Antibody Fv designs against an acyl carrier protein

The target is an acyl carrier protein from an unclassified Candidatus Epulonipiscium.

Target sequence: MTFDKVKEIISNNLNIPISKIKLKSRLLHDFNADSLDLYQIVMNIEMDFDFEIDEKDIYKIKRVQDIVFIIDDKLSTDIDKKTENF

Starting Fv, with the heavy and light chains each numbered sequentially: VH: EVQLVESGGGLVQPGGSLRLSCAASGFTFSTSNMNWVRQAPGKGLEWVSYIRTRGSETYYADSVKGRFTISRDNAKNSLYLQMNSLRAEDTAVYYCARNGAQGLTRNNKGNLAYWGQGTLVTVSS VL: DIVMTQSPLSLPVTPGEPASISCRSSQSLVAPFGINALDWYLQKPGQSPQLLIYLASNRASGVPDRFSGSGSGTDFTLKISRVEAEDVGVYYCMQHRSLTTFGQGTRLEIK

This is the structural model for those sequences.
């Protein structure tokens, strides 16, 4: 599940328990993350899921659910593109 | 421990072809972006090519576009560089390098955190 | 393509003295979250390059605290507060904001 993978990446990057990571958690405020932490989380997501997140979407990331939405939207779009090409 | 070992370098004539390999160990190769970087004798570093974790996208320096092909085999933990139409200016030590974004901690990541020892390619008549 | 320009290209230093290396980019290296996509590498004689500083100002693991990086946007500086003999080599800045480009290198030598 996308959320489970995202939780693991955040937990490992920030050294916090997975149980503290909720969809509505605010990355800066609820985790005491700084800009470097957020950048590294995004980089790890891009590498683990093997795609680049559009910068306009990166600027909008505030909560864990924003990351999950971006990934799920990308996965849905890739499926739709394959269907259109058949 | 992270290890990257390049091989396949040697002497080749202009116009010839050569295939470089990089054997990776000590990390999850399939989730790492990989690069080739070269250094001509007595000169600086020049990035050559980059490949995403599953080979979905590849990128090349203008100096090698159309002549070099980067590829990977994640089952064999191996990175490759196929070099065709070689020129004297391609003479260099070729390094494979891993992006540091397996970075699961704040303290140890930038791009190109791990480098191999390099393999020498000499293009000469 | 983003051009990276280093100065000086040759830097002789007396042991114990400070050293400073400048790196300028042709375009801003600012990425999301205000992060500057610039790294510094050292290539010691006969060795592969090694990462020193990532994202402008963060020391890589095992790098002595006499190394520091600073700067933002298009202008960046690597400083060595007190040069030691083991610091000899060529220092490269590298941008990864758009593809990857190295500076020309700065050769640091003990005089």
């Amino acid at each position: 599940m996308t959320f489970d993978k995202v939780k693991e990446i955040i937990s490992n990057n920030l050294n916090i328990p997975i149980s503290k990571i909720k969809l509505k958690s605010r990355l800066l405020h609820d985790f005491n993350a700084d800009s470097l932490d957020l950048y590294q989380i995004v980089m790890n997501i891009e590498m683990d899921f093997d795609f680049e997140i559009d910068e306009k979407d990166i600027y909008k990331i505030k909560r864990v659910q924003d990351i999950v939405f971006i990934i799920d939207d990308k996965l849905s779009t890739d499926i739709d593109k394959k269907t259109e090409n058949f | 421990e992270v290890q990257l070992v390049e091989s396949g370098g040697g002497l080749v004539q202009p116009g010839g072809s050569l295939r470089l390999s990089c054997a990776a160990s000590g990390f999850t190769f399939s989730t790492s972006n990989m690069n080739w970087v070269r250094q001509a004798p007595g000169k600086g570093l020049e990035w050559v090519s980059y490949i995403r974790t599953r080979g979905s996208e590849t990128y090349y320096a203008d100096s090698v576009k159309g002549r070099f092909t980067i590829s990977r085999d994640n089952a064999k933990n191996s990175l490759y560089l196929q070099m065709n139409s070689l020129r004297a200016e391609d003479t260099a030590v070729y390094y494979c390098a891993r992006n540091g974004a397996q970075g699961l901690t704040r303290n140890n990541k930038g791009n190109l955190a791990y480098w191999g020892q390099g393999t020498l390619v000499t293009v000469s008549s | 393509d983003i051009v990276m320009t280093q100065s000086p290209l040759s830097l002789p230093v007396t042991p114990g003295e400070p050293a400073s290396i400048s790196c300028r980019s042709s375009q801003s290296l600012v990425a999301p979250f205000g992060i500057n996509a610039l790294d510094w590498y050292l290539q010691k004689p006969g060795q592969s390059p090694q990462l020193l500083i990532y994202l402008a100002s963060n020391r890589a693991s095992g790098v002595p605290d006499r190394f520091s990086g600073s700067g933002s946007g298009t202008d960046f500086t690597l400083k060595i507060s007190r040069v030691e003999a083991e610091d000899v080599g060529v220092y490269y800045c590298m941008q990864h904001r758009s593809l990857t480009t190295f500076g020309q290198g700065t050769r640091l030598e003990i005089k």

All structures and effects on binding described here are computational predictions, not measurements.

The first design carries heavy p.Arg52Leu in CDR-H2, and its predicted binding is about unchanged. The arginine forms a salt bridge with target Asp50 and rests against target Phe51. Leucine touches both without the charge pairing, while heavy Arg54 and Ser56 gain hydrogen bonds to Asp50, which may offset the loss. The starting Fv remains the running best.

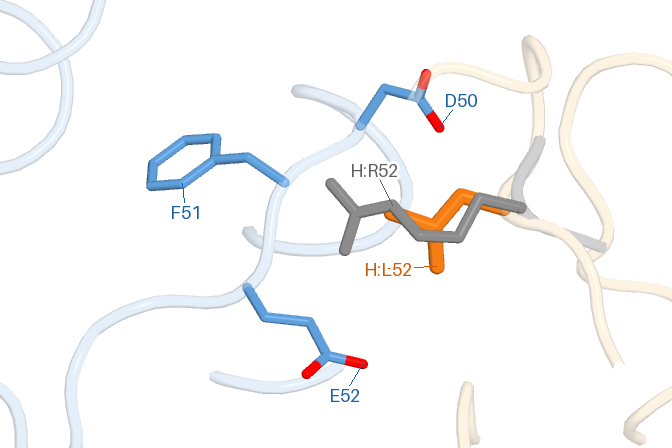
Heavy p.Arg52Leu near target Asp50, Phe51 and Glu52, with the old side chain gray, the new one orange and target residues blue. Here and below, any dashes link polar atoms that lie close in one sampled model; the text goes by what most predictions agree on, which may be fewer bonds.

With heavy p.Asn33Leu, light p.Ile35Thr and light p.Tyr54His together, predicted binding deteriorates sharply. Originally, light Ile35 in CDR-L1 lies against target Ser35, Leu36 and Tyr39, while heavy Asn33 and light Tyr54 only graze target Met47 and Gln40, respectively. The variant cannot be placed reliably and is dropped. A smaller, polar threonine may suit that largely hydrophobic patch poorly, but its effect is not isolated.

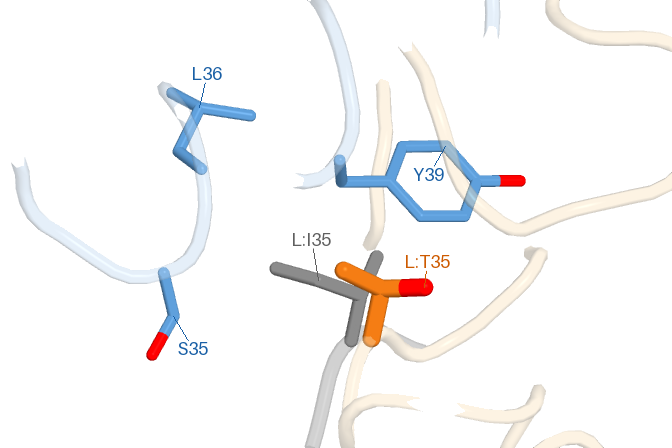
Light p.Ile35Thr overlaid on the earlier pose, near target Ser35, Leu36 and Tyr39.

Heavy p.Leu104Phe, in CDR-H3, seems to matter little for predicted binding. Leucine touches target Asn12, whereas phenylalanine finds no stable partner, so that contact appears dispensable. A like-charge approach between heavy Glu57 and target Glu52 also disappears. The substitution is not kept.

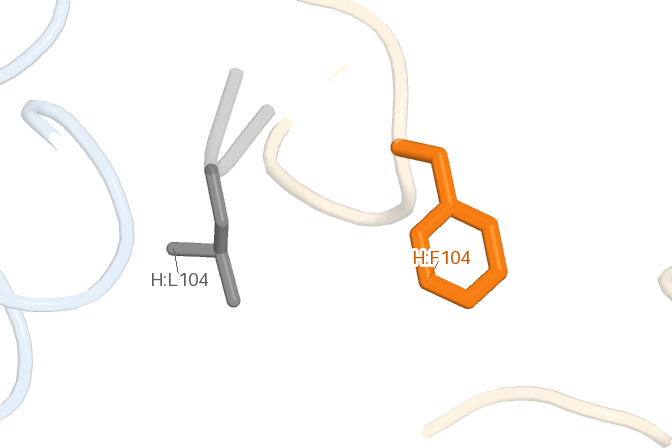
Heavy p.Leu104Phe, with no target residue close enough to draw.

With heavy p.Leu104Lys, the modelled complex seems more tightly bound. Lysine also gives up the contact with target Asn12 and forms no lasting replacement, so direct contacts do not explain the gain. A positive charge may suit this acidic target at longer range. This design becomes the running best.

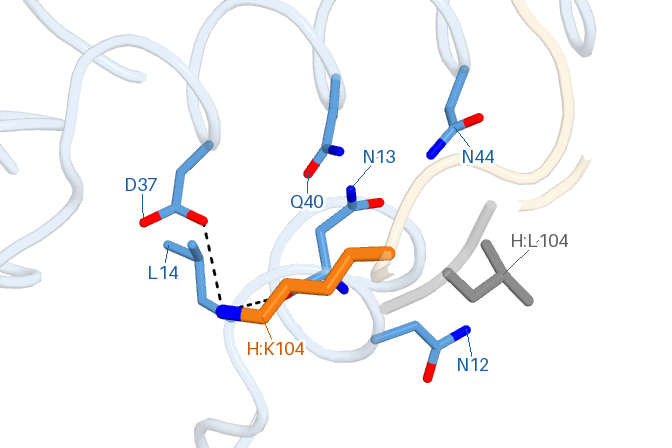
Heavy p.Leu104Lys near target Asn12, Asn13, Asp37, Gln40 and Asn44.

Binding-wise, the light p.Phe33Ile variant is predicted to be severely impaired. This CDR-L1 phenylalanine nestles among target Ser35, Leu38, Tyr39, Val42 and Ile58, and its backbone hydrogen-bonds to Ser35. With isoleucine, no dependable pose emerges. Hydrophobicity alone seems insufficient, probably because a shorter, branched side chain cannot fill the ring's space. Phenylalanine stays.

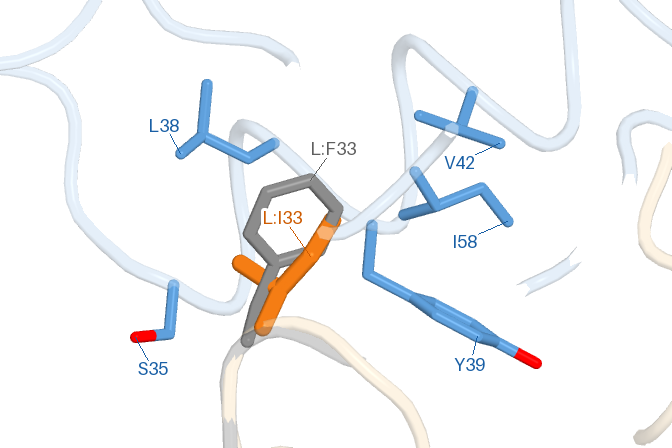
Light p.Phe33Ile near target Ser35, Leu38, Tyr39, Val42 and Ile58.

For the design combining heavy p.Arg54Asn, light p.Phe33Tyr and light p.Ile35Val, predicted binding deteriorates. Heavy Asn54 keeps the arginine's contact with target Asp50 and adds a hydrogen bond. Light Tyr33 bonds to the backbone of target Ile58 but loses the Ser35 bond and the Val42 contact. Light Val35 reaches only target Tyr39, giving up Ser35 and Leu36, and heavy Arg52 loses a bond to the target Phe51 backbone. Thinner CDR-L1 packing is a plausible cause, though the substitutions are not separated. None is kept.

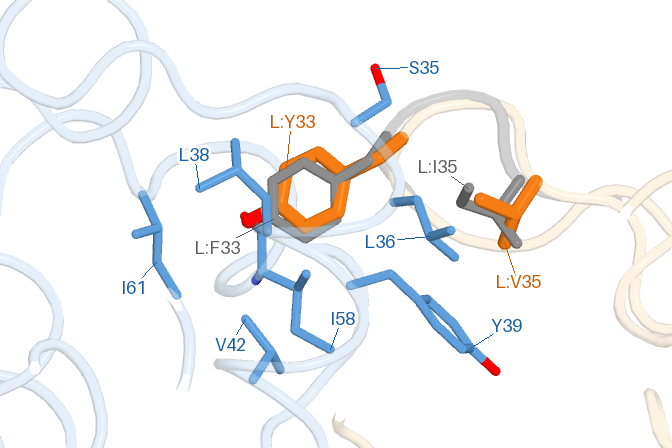
Light p.Phe33Tyr and p.Ile35Val near target Ser35, Leu36, Leu38, Tyr39, Val42 and Ile58.

Light p.Leu55Asp, in CDR-L2, seems to hurt predicted binding badly. Leucine lies against target Leu36 and Tyr39, and the aspartate variant has no convincing placement. A charged group is probably costly to bury against these residues. Leucine is retained.

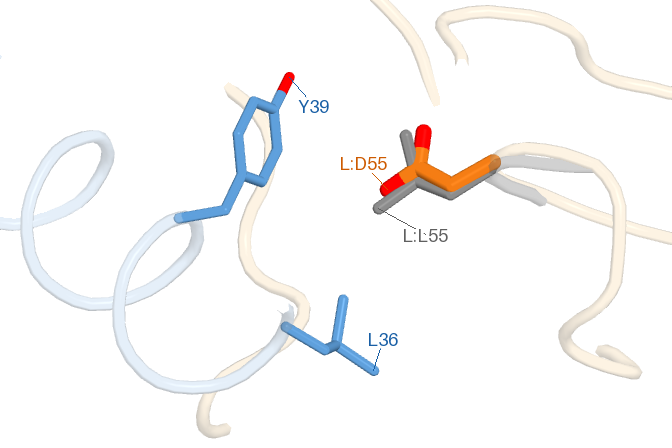
Light p.Leu55Asp overlaid on the earlier pose, near target Leu36 and Tyr39.

With heavy p.Asn107Lys, the modelled complex seems more loosely bound. The CDR-H3 asparagine has no consistent partner, and lysine merely brushes target Gln40. The contacts offer no explanation, but positive charge evidently does not help everywhere in this loop. The running best stands.

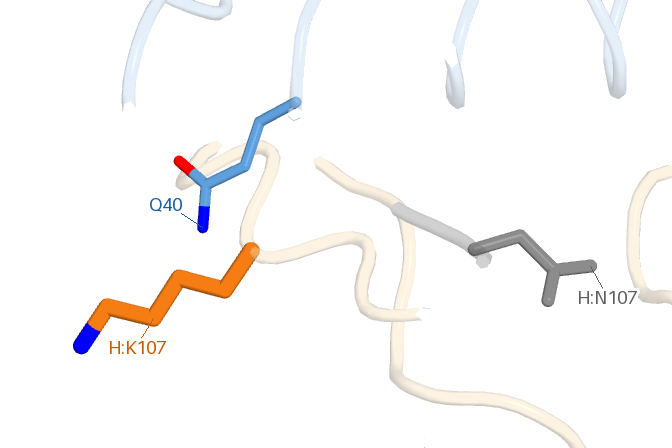
Heavy p.Asn107Lys near target Gln40.

The design with heavy p.Lys104Gln, heavy p.Arg106Lys and light p.Ile35Tyr is predicted to be greatly impaired in binding. Beforehand, heavy Lys104 has no regular contact, heavy Arg106 skims target Asn44, and light Ile35 covers target Ser35, Leu36 and Tyr39. Afterwards the pose is too uncertain to read. Lost charge at heavy 104 or extra bulk at light 35 could contribute. The design is discarded.

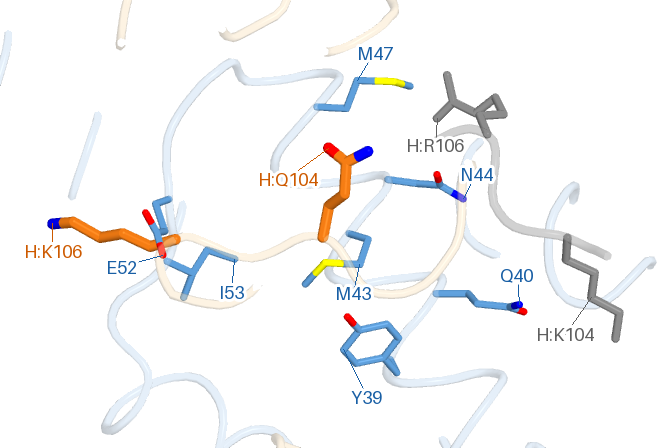
Heavy p.Lys104Gln and p.Arg106Lys overlaid on the earlier pose, with target Gln40, Met43, Asn44 and Met47.

For heavy p.Thr105Ser, predicted binding stays about the same. The CDR-H3 threonine makes no persistent contact, and serine only grazes target Asn13 and Asn44, so the missing methyl group seems unimportant. Threonine stays.

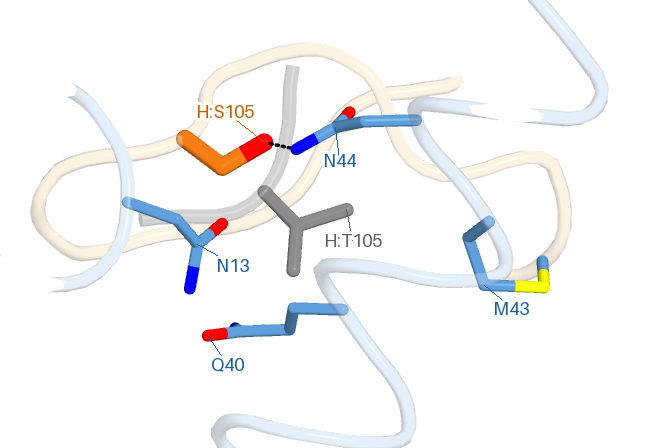
Heavy p.Thr105Ser near target Asn13, Gln40, Met43 and Asn44.

Light p.Ala37Val, in CDR-L1, seems to help predicted binding. Alanine has no steady hold on the target, and valine just reaches target Tyr39. The larger change is in CDR-H3, where heavy Lys109 gains a salt bridge with target Glu46 and contacts with Met43 and Met47. The added bulk may act indirectly by settling neighboring loops. This design, which also carries heavy Lys104, becomes the running best.

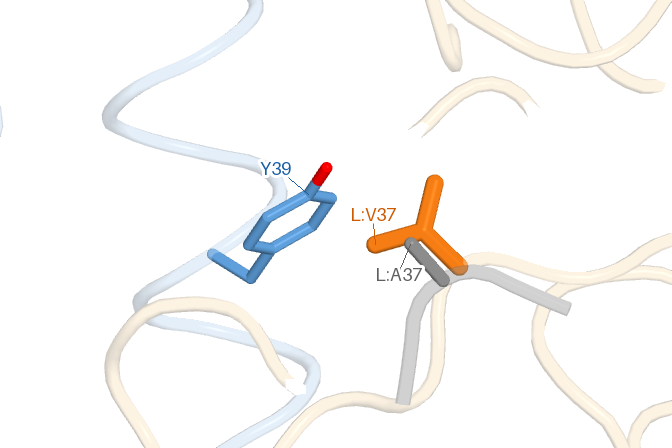
Light p.Ala37Val near target Tyr39.

With light p.Leu55Arg, the modelled complex seems far more loosely bound. Arginine touches target Leu36 instead of Tyr39. Heavy Lys104 and Arg106 gain contacts around target Asn13 and Asn44, but heavy Arg52 and Thr53 lose bonds to the target backbone, and heavy Lys109 leaves target Met47. Since both charges fare poorly at light 55, the site probably needs a nonpolar side chain. Leucine remains.

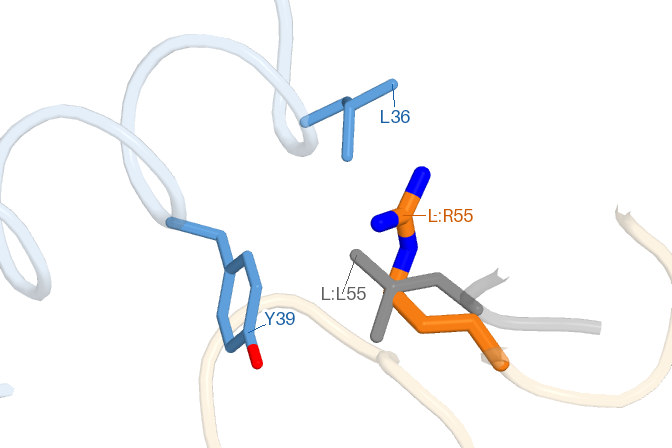
Light p.Leu55Arg near target Leu36 and Tyr39.

Binding-wise, the combination of heavy p.Thr53Ser, light p.Phe33Tyr and light p.Tyr54Asp is predicted to be impaired. Heavy Thr53 rests on target Met47 and hydrogen-bonds to its backbone and to Asp50, whereas serine hardly reaches either. Light Tyr33 again trades the target Ser35 bond and Val42 contact for a bond to the Ile58 backbone. Light Asp54, in the framework, loses a faint contact with target Gln40. Heavy Arg52 shifts its salt bridge from target Asp50 to Glu52. Both main contact patches change, so no single substitution can be blamed, and none is kept.

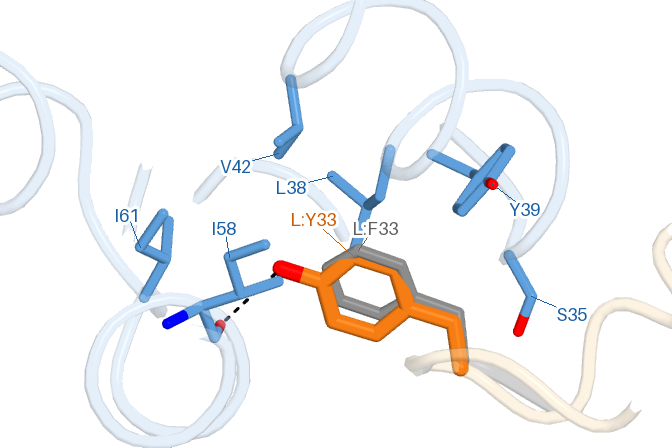
Light p.Phe33Tyr near target Ser35, Leu38, Tyr39, Val42 and Ile58.

For light p.Ile35Phe, predicted binding deteriorates sharply. Phenylalanine touches the same target residues as isoleucine (Ser35, Leu36 and Tyr39), but neighboring light Phe33 loses both its hydrogen bond and its packing with target Ser35. The larger ring may nudge the loop out of position. Isoleucine is retained.

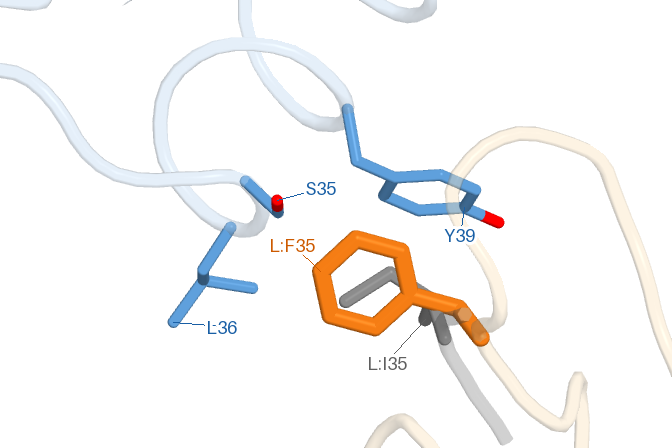
Light p.Ile35Phe near target Ser35, Leu36 and Tyr39.

Together, heavy p.Asn99Pro, p.Arg106Lys and p.Gly110Asn seem to hurt predicted binding. None of these CDR-H3 positions holds the target steadily in the running best, and afterwards only heavy Lys106 skims target Asn13, Gln40 and Asn44. Contacts do not account for the decline, though adding proline and removing glycine could alter the loop's shape. The design is set aside.

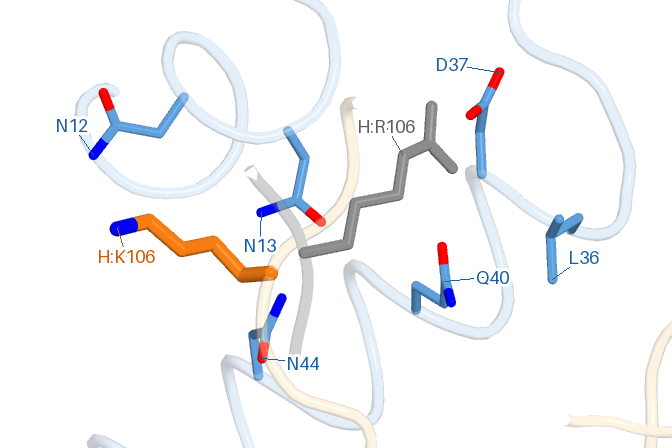
Heavy p.Arg106Lys near target Asn13, Asp37, Gln40 and Asn44.

With heavy p.Asn33Tyr, p.Ser56Tyr and p.Glu57Lys, the modelled complex seems more tightly bound. Heavy Tyr33, in CDR-H1, keeps the contact with target Met47, while heavy Tyr56 gives up serine's hydrogen bond to target Asp50. Heavy Lys57 has no fixed partner but removes a negative charge near target Glu52. That glutamate gains a salt bridge from heavy Arg52 and a hydrogen bond from heavy Tyr59, and the heavy Arg54 backbone bonds to target Asp50. Relief of repulsion is a plausible explanation, but the credit belongs to the set. This design becomes the running best.

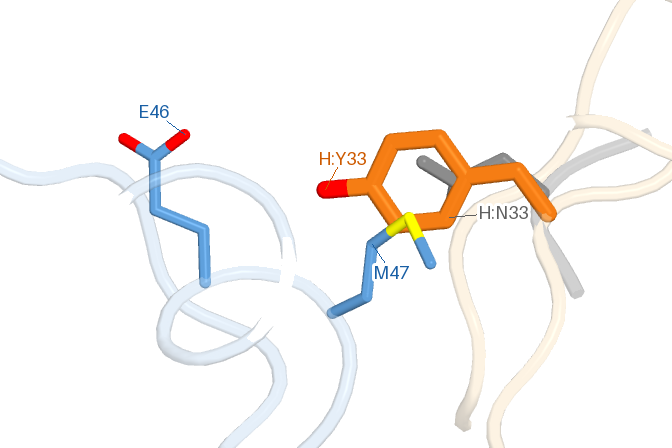
Heavy p.Asn33Tyr near target Glu46 and Met47.

The best design overall carries heavy p.Asn33Tyr, p.Ser56Tyr, p.Glu57Lys and p.Leu104Lys, plus light p.Ala37Val. It is predicted to bind far better than the starting Fv, with moderate confidence in the modelled interface.

Final sequence: VH: EVQLVESGGGLVQPGGSLRLSCAASGFTFSTSYMNWVRQAPGKGLEWVSYIRTRGYKTYYADSVKGRFTISRDNAKNSLYLQMNSLRAEDTAVYYCARNGAQGKTRNNKGNLAYWGQGTLVTVSS VL: DIVMTQSPLSLPVTPGEPASISCRSSQSLVAPFGINVLDWYLQKPGQSPQLLIYLASNRASGVPDRFSGSGSGTDFTLKISRVEAEDVGVYYCMQHRSLTTFGQGTRLEIK

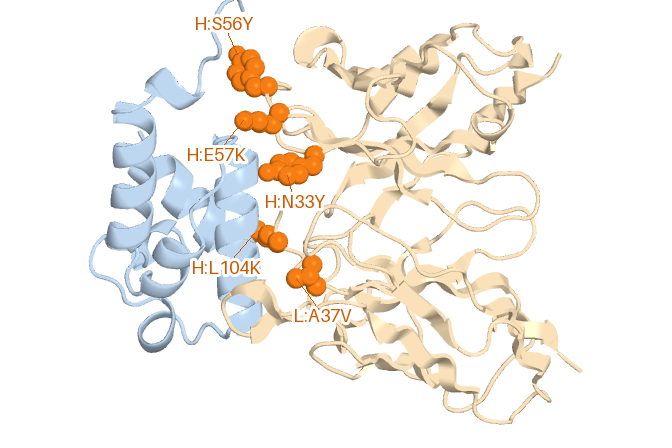
The final complex, with the target pale blue, the binder pale orange and side chains that differ from the start as orange spheres.

The predictions favor a closely fitted nonpolar surface against the target's helical patch of Leu36, Leu38, Tyr39, Val42 and Ile58. That means phenylalanine at light 33, with its backbone bond to target Ser35, isoleucine at light 35, leucine at light 55 and valine at light 37. They disfavor isoleucine at light 33, an aromatic ring at light 35 and either charge at light 55. Tyrosine at light 33 appears only in combinations predicted to bind less well.

Around the target's acidic residues, the predictions favor hydrogen-bond donors and well-placed positive charge. Heavy Arg52, Thr53, Arg54 and Tyr59 engage the target loop from Asp50 to Glu52, although leucine is tolerated at heavy 52, and heavy 57 may be better off without a negative charge. Light Arg97 pairs with target Glu55 and heavy Arg106 with target Asp37, while heavy Tyr33 and Lys109 cover target Met47 and Met43, respectively. In CDR-H3, lysine is favored at heavy 104 but is best avoided at heavy 107.